Scientist: The target is a ubiquitin-like protease domain protein from Acereae: MQLLIPCCVGEPDGHWILCKVNLLDRHIGIFDPTATKKNKKNPFERFRQVMPLRRLLPSIMNRCGFYLSRSEKPRGSMFTVGVSSNPKIPQQVDDCSCGVFIAKYAETAIVKKADWNWGQKEMADYRKELAFQIYINSVVFKSPMQQ

The starting binder is an antibody Fv: VH: EVQLQESGPSLVKPSQTLSLTCSVTGDYVEYYDWSWIRKFPGNKLEYMGYIDVEGETSYHPSLKSRISITRDTSKNQYYLQLNSVTTEDTATYYCASRPDQVWGAGTTVTVSS VL: DIVLTQSPATLSVTPGDSVSLSCRASQSVGIDLHWYQQKSHESPRLLIKYANRLASGIPSRFSGSGSGTDFTLSINSVETEDFGMYFCQQHYDNHPTFGGGTKLEIK

Predicted complex (target, then binder):
């Protein structure tokens, strides 16, 4: 059981990361398309904006009936965090693809046998595929007739 | 991939301070929680404590008065300091990621006069 | 502290046998029970996480079961590389603890 939370972090220009929350493992995986860039002065600083989740998720789960619905004793301990900066997850080489990268991260993480063997080269085609999928799955609202 | 390597003295005299270093390669030390675990003669394991991604620590209550876990992000290392050791502290010391998925090779420390 | 009691302390088997190792917790730990293997002169290796989830790269002959206080690690058709120490660990609260271990040895 997991949550995939896209987060815009940093100031003022914002940067997209994906938080993969595993509710059973009580772990938050941070997927950052720029996690391995050497120019960061303090690479962890921008993740501080999502750190409150470590402490709040136990309370939220209890209030939402997560433990009751599973006949489990409530747990108050904080979630663990890890940044997925391992070279096995794809990293962007430009300054503008973070949103497309986290969309592909999320798509990849949903699949049971995920293939993480993709990268910047695939992003141009992936943008086109996303635009196409949005177009063919869109609903056009017409006042006298709905489709 | 993340790799962990412990280093430090193999022999420490009673009442001295045991200081161990864990060198982290393949990732940034500030990206994960890191723990120290020891195995006593007789194969009993003890979870000593951890340092989290925010630099906050948590220690086993029996060790709280004499243990310190710290890190140095510029060297990509984290450290164990155990004060006032006795022969009961003779063990193999491991560094490990939290939740304990990657372990170092371990370093054996003997506390003996 | 939550005490984990492993049994048996030693289990002598021949390759090809199927075995089960027990871990009992002094209070409920839900599914926060994990199994490690430690072979001679090696570091511990995670086998099973959260009671029944096989860790990455671990052969399917290993499996875990249980919840609450009673947990079992099963090895279907033991291979020669499987001999060594097996530990359970809980991290249900802020003070993780380990069981005393089960030594799996060749008969």
């Amino acid at each position: 059981m997991q949550l995939l939370i896209p987060c815009c972090v940093g100031e003022p220009d914002g940067h997209w990361i994906l938080c993969k929350v595993n509710l059973l493992d009580r772990h938050i995986g941070i997927f950052d398309p720029t996690a391995t860039k050497k120019n960061k002065k303090n690479p962890f600083e921008r993740f501080r904006q999502v750190m409150p989740l470590r402490r709040l998720l136990p309370s939220i789960m209890n209030r939402c009936g997560f433990y009751l619905s599973r006949s489990e004793k409530p747990r108050g301990s904080m979630f663990t965090v890890g940044v997925s900066s391992n070279p096995k997850i794809p990293q962007q080489v430009d300054d503008c693809s973070c949103g497309v990268f986290i969309a592909k991260y999320a798509e990849t993480a949903i699949v049971k046998k995920a293939d993480w063997n993709w990268g910047q080269k695939e992003m141009a085609d992936y943008r086109k595929e996303l635009a196409f999928q949005i177009y063919i799955n869109s609903v056009v609202f017409k006042s006298p007739m709905q489709q | 991939e993340v790799q962990l390597q412990e280093s430090g003295p193999s022999l420490v005299k009673p009442s001295q301070t045991l200081s161990l270093t864990c060198s982290v390669t393949g990732d940034y030390v500030e990206y994960y929680d890191w723990s120290w675990i020891r195995k006593f003669p007789g194969n009993k394991l003890e979870y000593m404590g951890y340092i989290d991604v925010e630099g906050e620590t948590s220690y086993h209550p029996s060790l709280k008065s004499r243990i310190s876990i710290t890190r140095d992000t510029s060297k990509n290392q984290y450290y164990l300091q155990l004060n006032s050791v006795t022969t009961e502290d003779t063990a193999t010391y491991y560094c490990a990621s939290r939740p304990d998925q990657v372990w170092g090779a371990g370093t054996t420390v003997t506390v003996s006069s | 502290d939550i005490v984990l009691t492993q049994s048996p302390a030693t289990l002598s088997v021949t390759p090809g046998d199927s075995v089960s190792l027990s871990c009992r917790a002094s209070q409920s730990v839900g599914i926060d029970l994990h199994w490690y293997q430690q072979k001679s002169h090696e570091s511990p290796r995670l086998l099973i996480k959260y009671a029944n989830r096989l860790a990455s790269g671990i052969p399917s002959r290993f499996s875990g079961s249980g919840s609450g206080t009673d947990f079992t690690l099963s090895i279907n058709s033991v291979e020669t590389e499987d001999f060594g120490m097996y530990f359970c660990q809980q991290h249900y609260d802020n003070h993780p603890t380990f069981g005393g271990g089960t030594k799996l040895e060749i008969k």

How does it sit?

Colleague: Structures and binding effects here are all computed, not measured. Numbering is sequential along each chain; H: and L: mark heavy and light chains, and target residues have no prefix.

In CDR-H1, H:Y31 lies against helical P43 and F47 and pairs backbones with strand residue V83. In CDR-H2, H:D52 and H:E54 form salt bridges with R54. The light chain reaches two loop residues, D25 and R75.

Scientist: For the first trial, is H:Y28S/H:D33Y/L:Y92L likely to gain or lose affinity?

Colleague: Likely to lose heavily, with no reliable pose. H:Y28 and H:D33 only graze the target, but L:Y92 in CDR-L3 rests against R75. Losing that ring, or adding bulk at H:33, could be responsible.

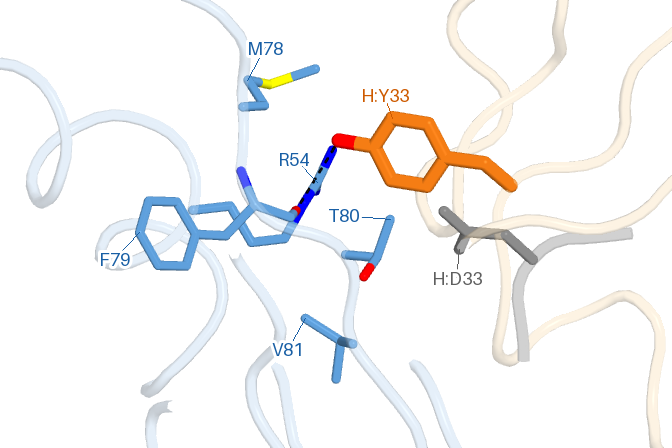
H:D33Y near R54, T80 and V81, with the old side chain gray, the new orange and target residues blue. Here and below, any dashes link polar atoms that lie close in one sampled model; a bond that most other predictions lack is treated as absent in the text.

Scientist: How would H:Y28F/H:Y31E/L:R53I compare with the running best?

Colleague: Much lower predicted affinity, and no dependable placement. Glutamate puts charge where H:Y31 meets hydrophobic F47 and V83, while isoleucine cannot keep the CDR-L2 salt bridge from L:R53 to D25. Either might hurt.

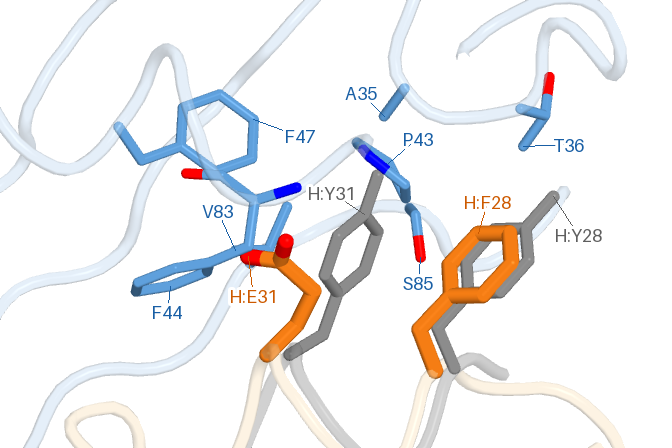
H:Y31E and H:Y28F, overlaid on the earlier pose, near A35, F47 and V83.

Scientist: Does H:D33G/H:V53H/L:D32N strengthen the hold?

Colleague: No, predicted binding is far weaker and the pose uncertain. Polar histidine replaces a valine nestled against F44 and V81, and CDR-L1 loses the charge pairing L:D32 with R75.

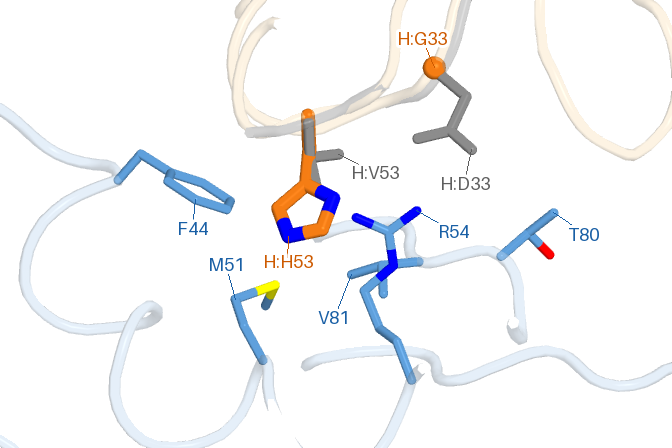
H:V53H and H:D33G, overlaid on the earlier pose, near F44, R54 and V81.

Scientist: Tell me whether H:E30D/L:I31N/L:H95P affects binding.

Colleague: It seems to: predicted binding improves, making this the running best. The shorter acid at H:30 touches P43 instead of F44. L:N31 only brushes E72, and L:95 stays out of contact. L:D32 gains packing against R75, and L:K49 against D25, but no single mutation can be credited.

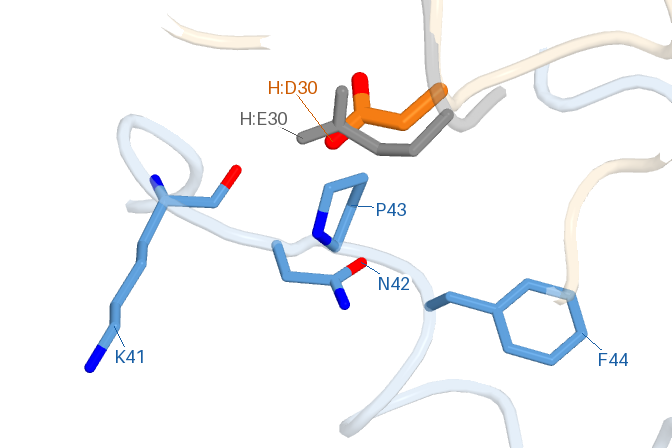
H:E30D beside P43 and F44.

Scientist: Is H:D33E/H:P99R/L:H91L a gain-of-affinity combination?

Colleague: Yes, modelled affinity improves, so all three carry forward. In CDR-H3, proline merely leans on T80, whereas H:R99 reaches D25 for a salt bridge and hydrogen-bonds to H27. The longer H:E33 keeps the R54 salt bridge that aspartate makes in the preceding design, adding T80 packing and a bond to V81's backbone. L:91 still just skims R75. These gains plausibly outweigh L:K49 letting go of D25.

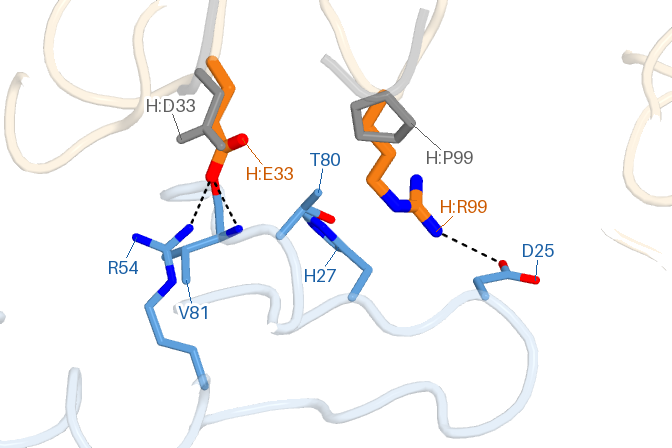
H:D33E and H:P99R with D25, H27, R54 and V81.

Scientist: Would H:V53I/H:E54Y/H:R99K gain or lose affinity?

Colleague: It is likely to lose. The pose shifts, with isoleucine trading F44 for M51 and tyrosine lying against F44, R48 and M51. But the H:E54 salt bridges to R54 and R55 disappear, and lysine keeps only H:R99's packing on H27. The new packing apparently cannot replace those polar links.

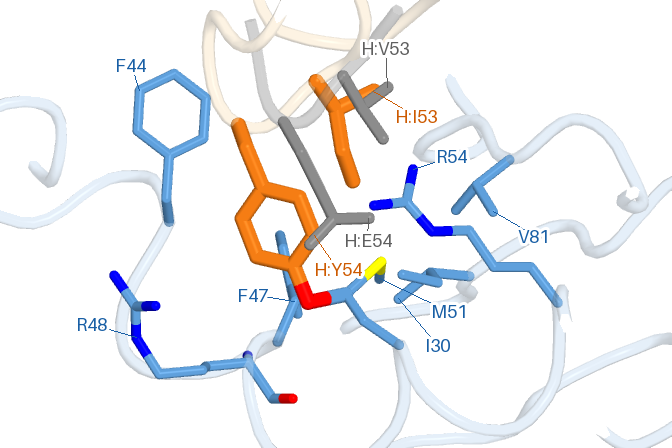
H:E54Y and H:V53I among F44, R48, M51 and V81.

Scientist: Imagine a version differing only by H:Y32H/H:E33D/L:N94D. How does it compare?

Colleague: Higher predicted affinity, and it becomes the running best. The smaller histidine ring keeps tyrosine's hydrogen bond to V83's backbone and also settles against G82 and V83. Yet returning to H:D33 gives up glutamate's contacts, and L:D94 makes none, so contacts only partly explain the gain.

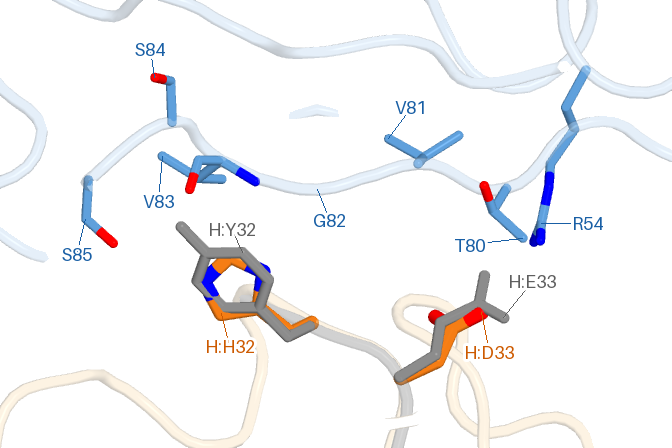
H:Y32H and H:E33D along the target's T80 to S85 stretch.

Scientist: Does H:D33E/L:L54S/L:L91I tighten binding?

Colleague: No, it is predicted to weaken. Glutamate regains T80 and V81, while L:54 remains out of contact and L:91 marginal. Elsewhere, H:Y31 leaves F47 and H:R99 loses its hydrogen bond to H27, which may matter more.

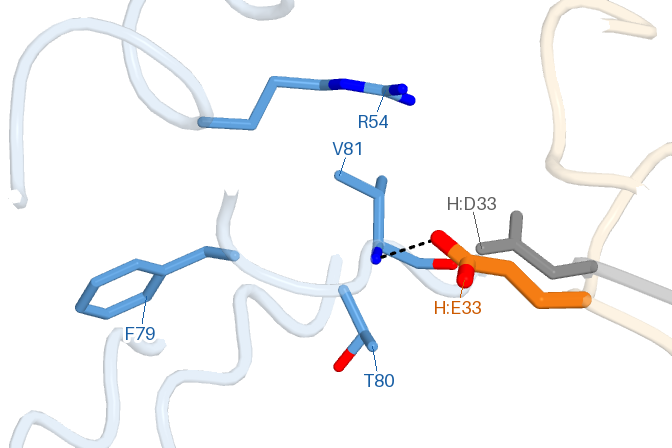
H:D33E near R54, T80 and V81.

Scientist: Does H:Y31R/H:D33E/H:E54I affect binding?

Colleague: It seems to: modelled binding weakens. Arginine keeps H:Y31's backbone bonds but not its F47 contact. Isoleucine reaches F47 but sacrifices an R54 salt bridge. Although H:E33 engages the strand, the pose moves and H:H32 loses its hold on G82 and V83.

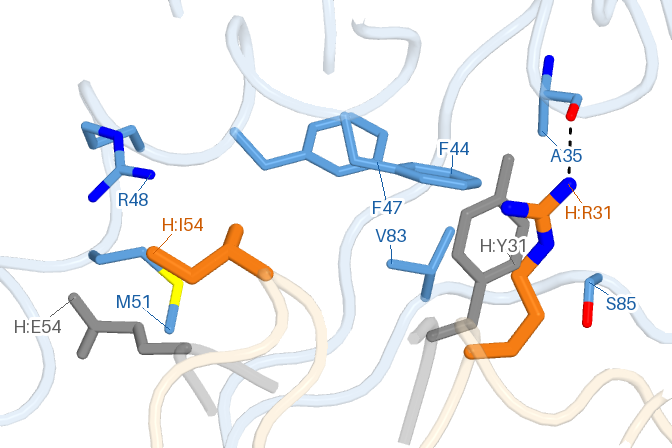
H:Y31R and H:E54I with A35, F47, M51 and V83.

Scientist: Is H:Y28Q/H:H32A/H:E54I a gain in affinity?

Colleague: No, it reduces predicted affinity. Glutamine drops H:Y28's contact with K38, and alanine is too short to reach the strand. In a shifted pose, H:E56 takes over pairing with R54, but H:Y31 slips off A35 and F47.

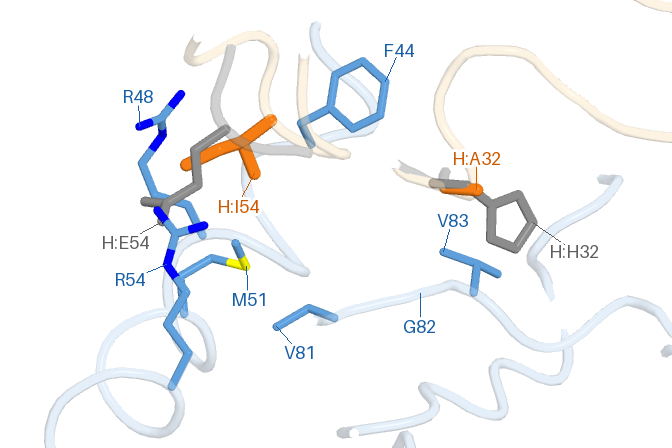
H:E54I and H:H32A near M51, R54, G82 and V83.

Scientist: Assess H:D27G/H:D33I/L:D32T for me.

Colleague: Likely a large loss, with no trustworthy pose. Three acids go, including the partners of S85 and R75. That probably suits this arginine-rich surface poorly.

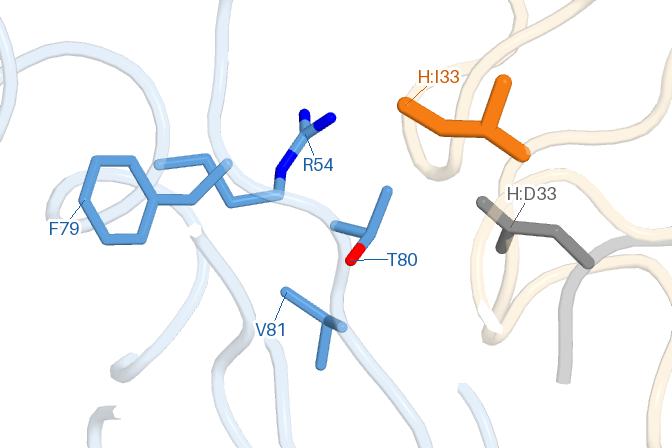
H:D33I near R54, T80 and V81.

Scientist: How would H:D52Y/H:R99N/L:Y92Q compare?

Colleague: Lower predicted affinity. Tyrosine exchanges an R54 salt bridge for packing against M78, though H:D33 picks up R54. The shorter asparagine scarcely reaches H27 and T80, and glutamine moves from R75 to K73 and P74. Several anchors seem to loosen together.

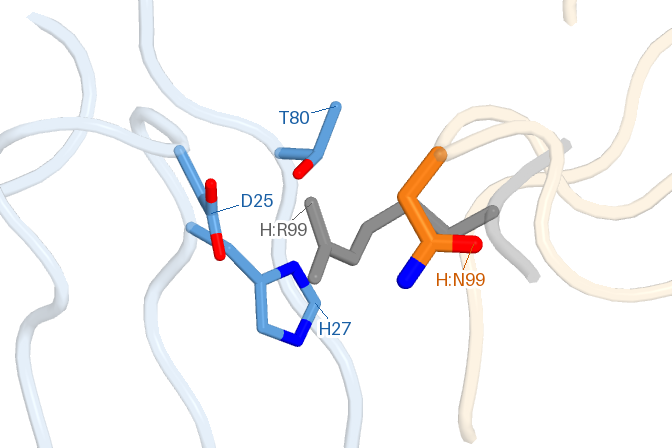
H:R99N with D25, H27 and T80.

Scientist: Does H:Y28A/H:Y31D/H:H32Q strengthen the hold?

Colleague: No, predicted binding falls sharply, and no pose is convincing. CDR-H1 loses three rings covering K38, F47 and the strand, and an acid again replaces H:Y31 beside hydrophobic residues.

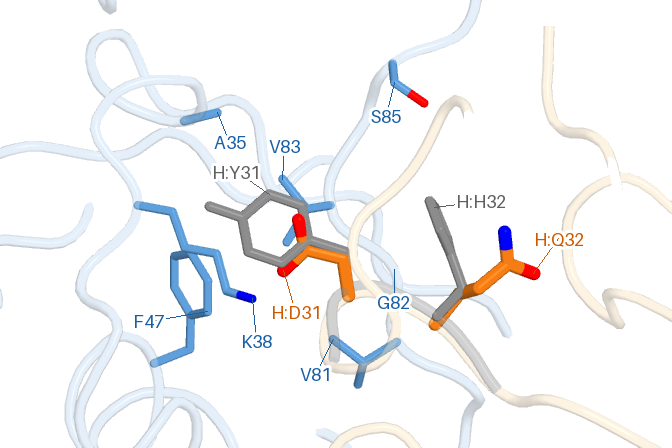
H:Y31D and H:H32Q, overlaid on the earlier pose, near F47, G82 and V83.

Scientist: Tell me whether H:V53F/H:R99P/L:L91T changes binding.

Colleague: It seems to: modelled binding weakens greatly. Phenylalanine adds P43, M51 and V83 to valine's V81 contact, but H:Y31 loses A35 and F47, perhaps crowded out. Proline gives up the H27 hydrogen bond, while L:91 stays peripheral.

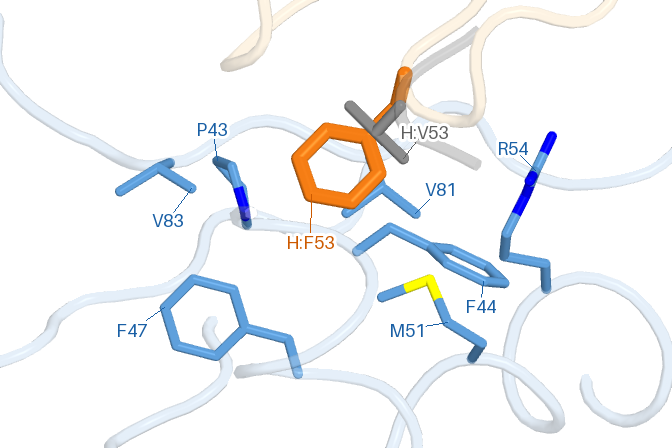
H:V53F among P43, M51, V81 and V83.

Scientist: Is H:D27R/H:D33S/L:Y92S a gain-of-affinity combination?

Colleague: No, predicted affinity drops steeply, without a credible pose. The acid bonded to S85 reverses charge, another acid goes, and serine removes the ring lying against R75. Their effects cannot be separated.

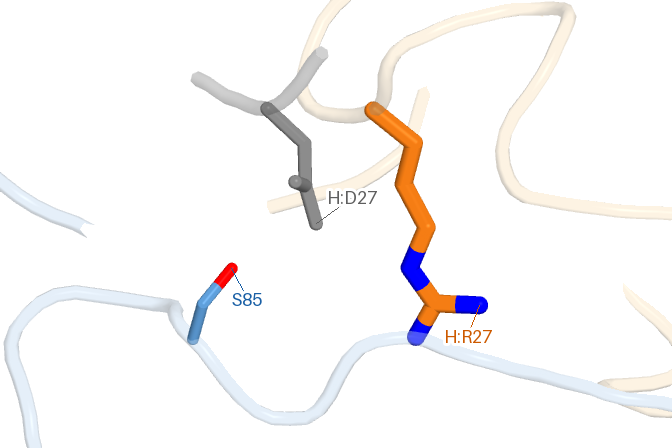
H:D27R beside S85.

Scientist: Which design is best overall?

Colleague: The one carrying H:E30D/H:Y32H/H:P99R/L:I31N/L:H91L/L:N94D/L:H95P. It is predicted to bind far better than the start, with a confidently modelled interface.

Its sequence is: VH: EVQLQESGPSLVKPSQTLSLTCSVTGDYVDYHDWSWIRKFPGNKLEYMGYIDVEGETSYHPSLKSRISITRDTSKNQYYLQLNSVTTEDTATYYCASRRDQVWGAGTTVTVSS VL: DIVLTQSPATLSVTPGDSVSLSCRASQSVGNDLHWYQQKSHESPRLLIKYANRLASGIPSRFSGSGSGTDFTLSINSVETEDFGMYFCQQLYDDPPTFGGGTKLEIK

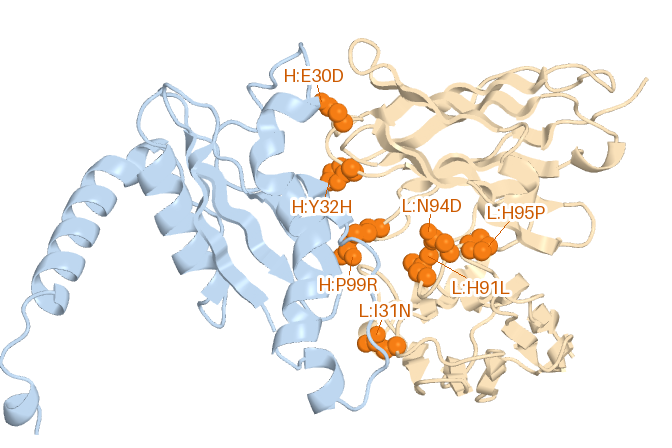
The final complex, with the target pale blue, the binder pale orange and changed side chains as orange spheres.

Scientist: What does this target want from a binder?

Colleague: The predictions favor rings in CDR-H1: tyrosine at H:31 against A35, F47 and V83, histidine at H:32 along the strand, and tyrosine at H:28 against K38. They favor compact valine at H:53 beside V81, and arginine at H:99 reaching H27.

Around those, they favor acids at H:52 and H:54 for R54, at L:32 for R75 and at H:27 for S85. L:R53 and L:Y50 hold D25, and L:Y92 covers R75.

Avoid charge at H:31, bulk at H:53, removing the acid at H:33, and trading salt bridges for hydrophobic packing. Since the mutations come in groups, each preference remains an inference.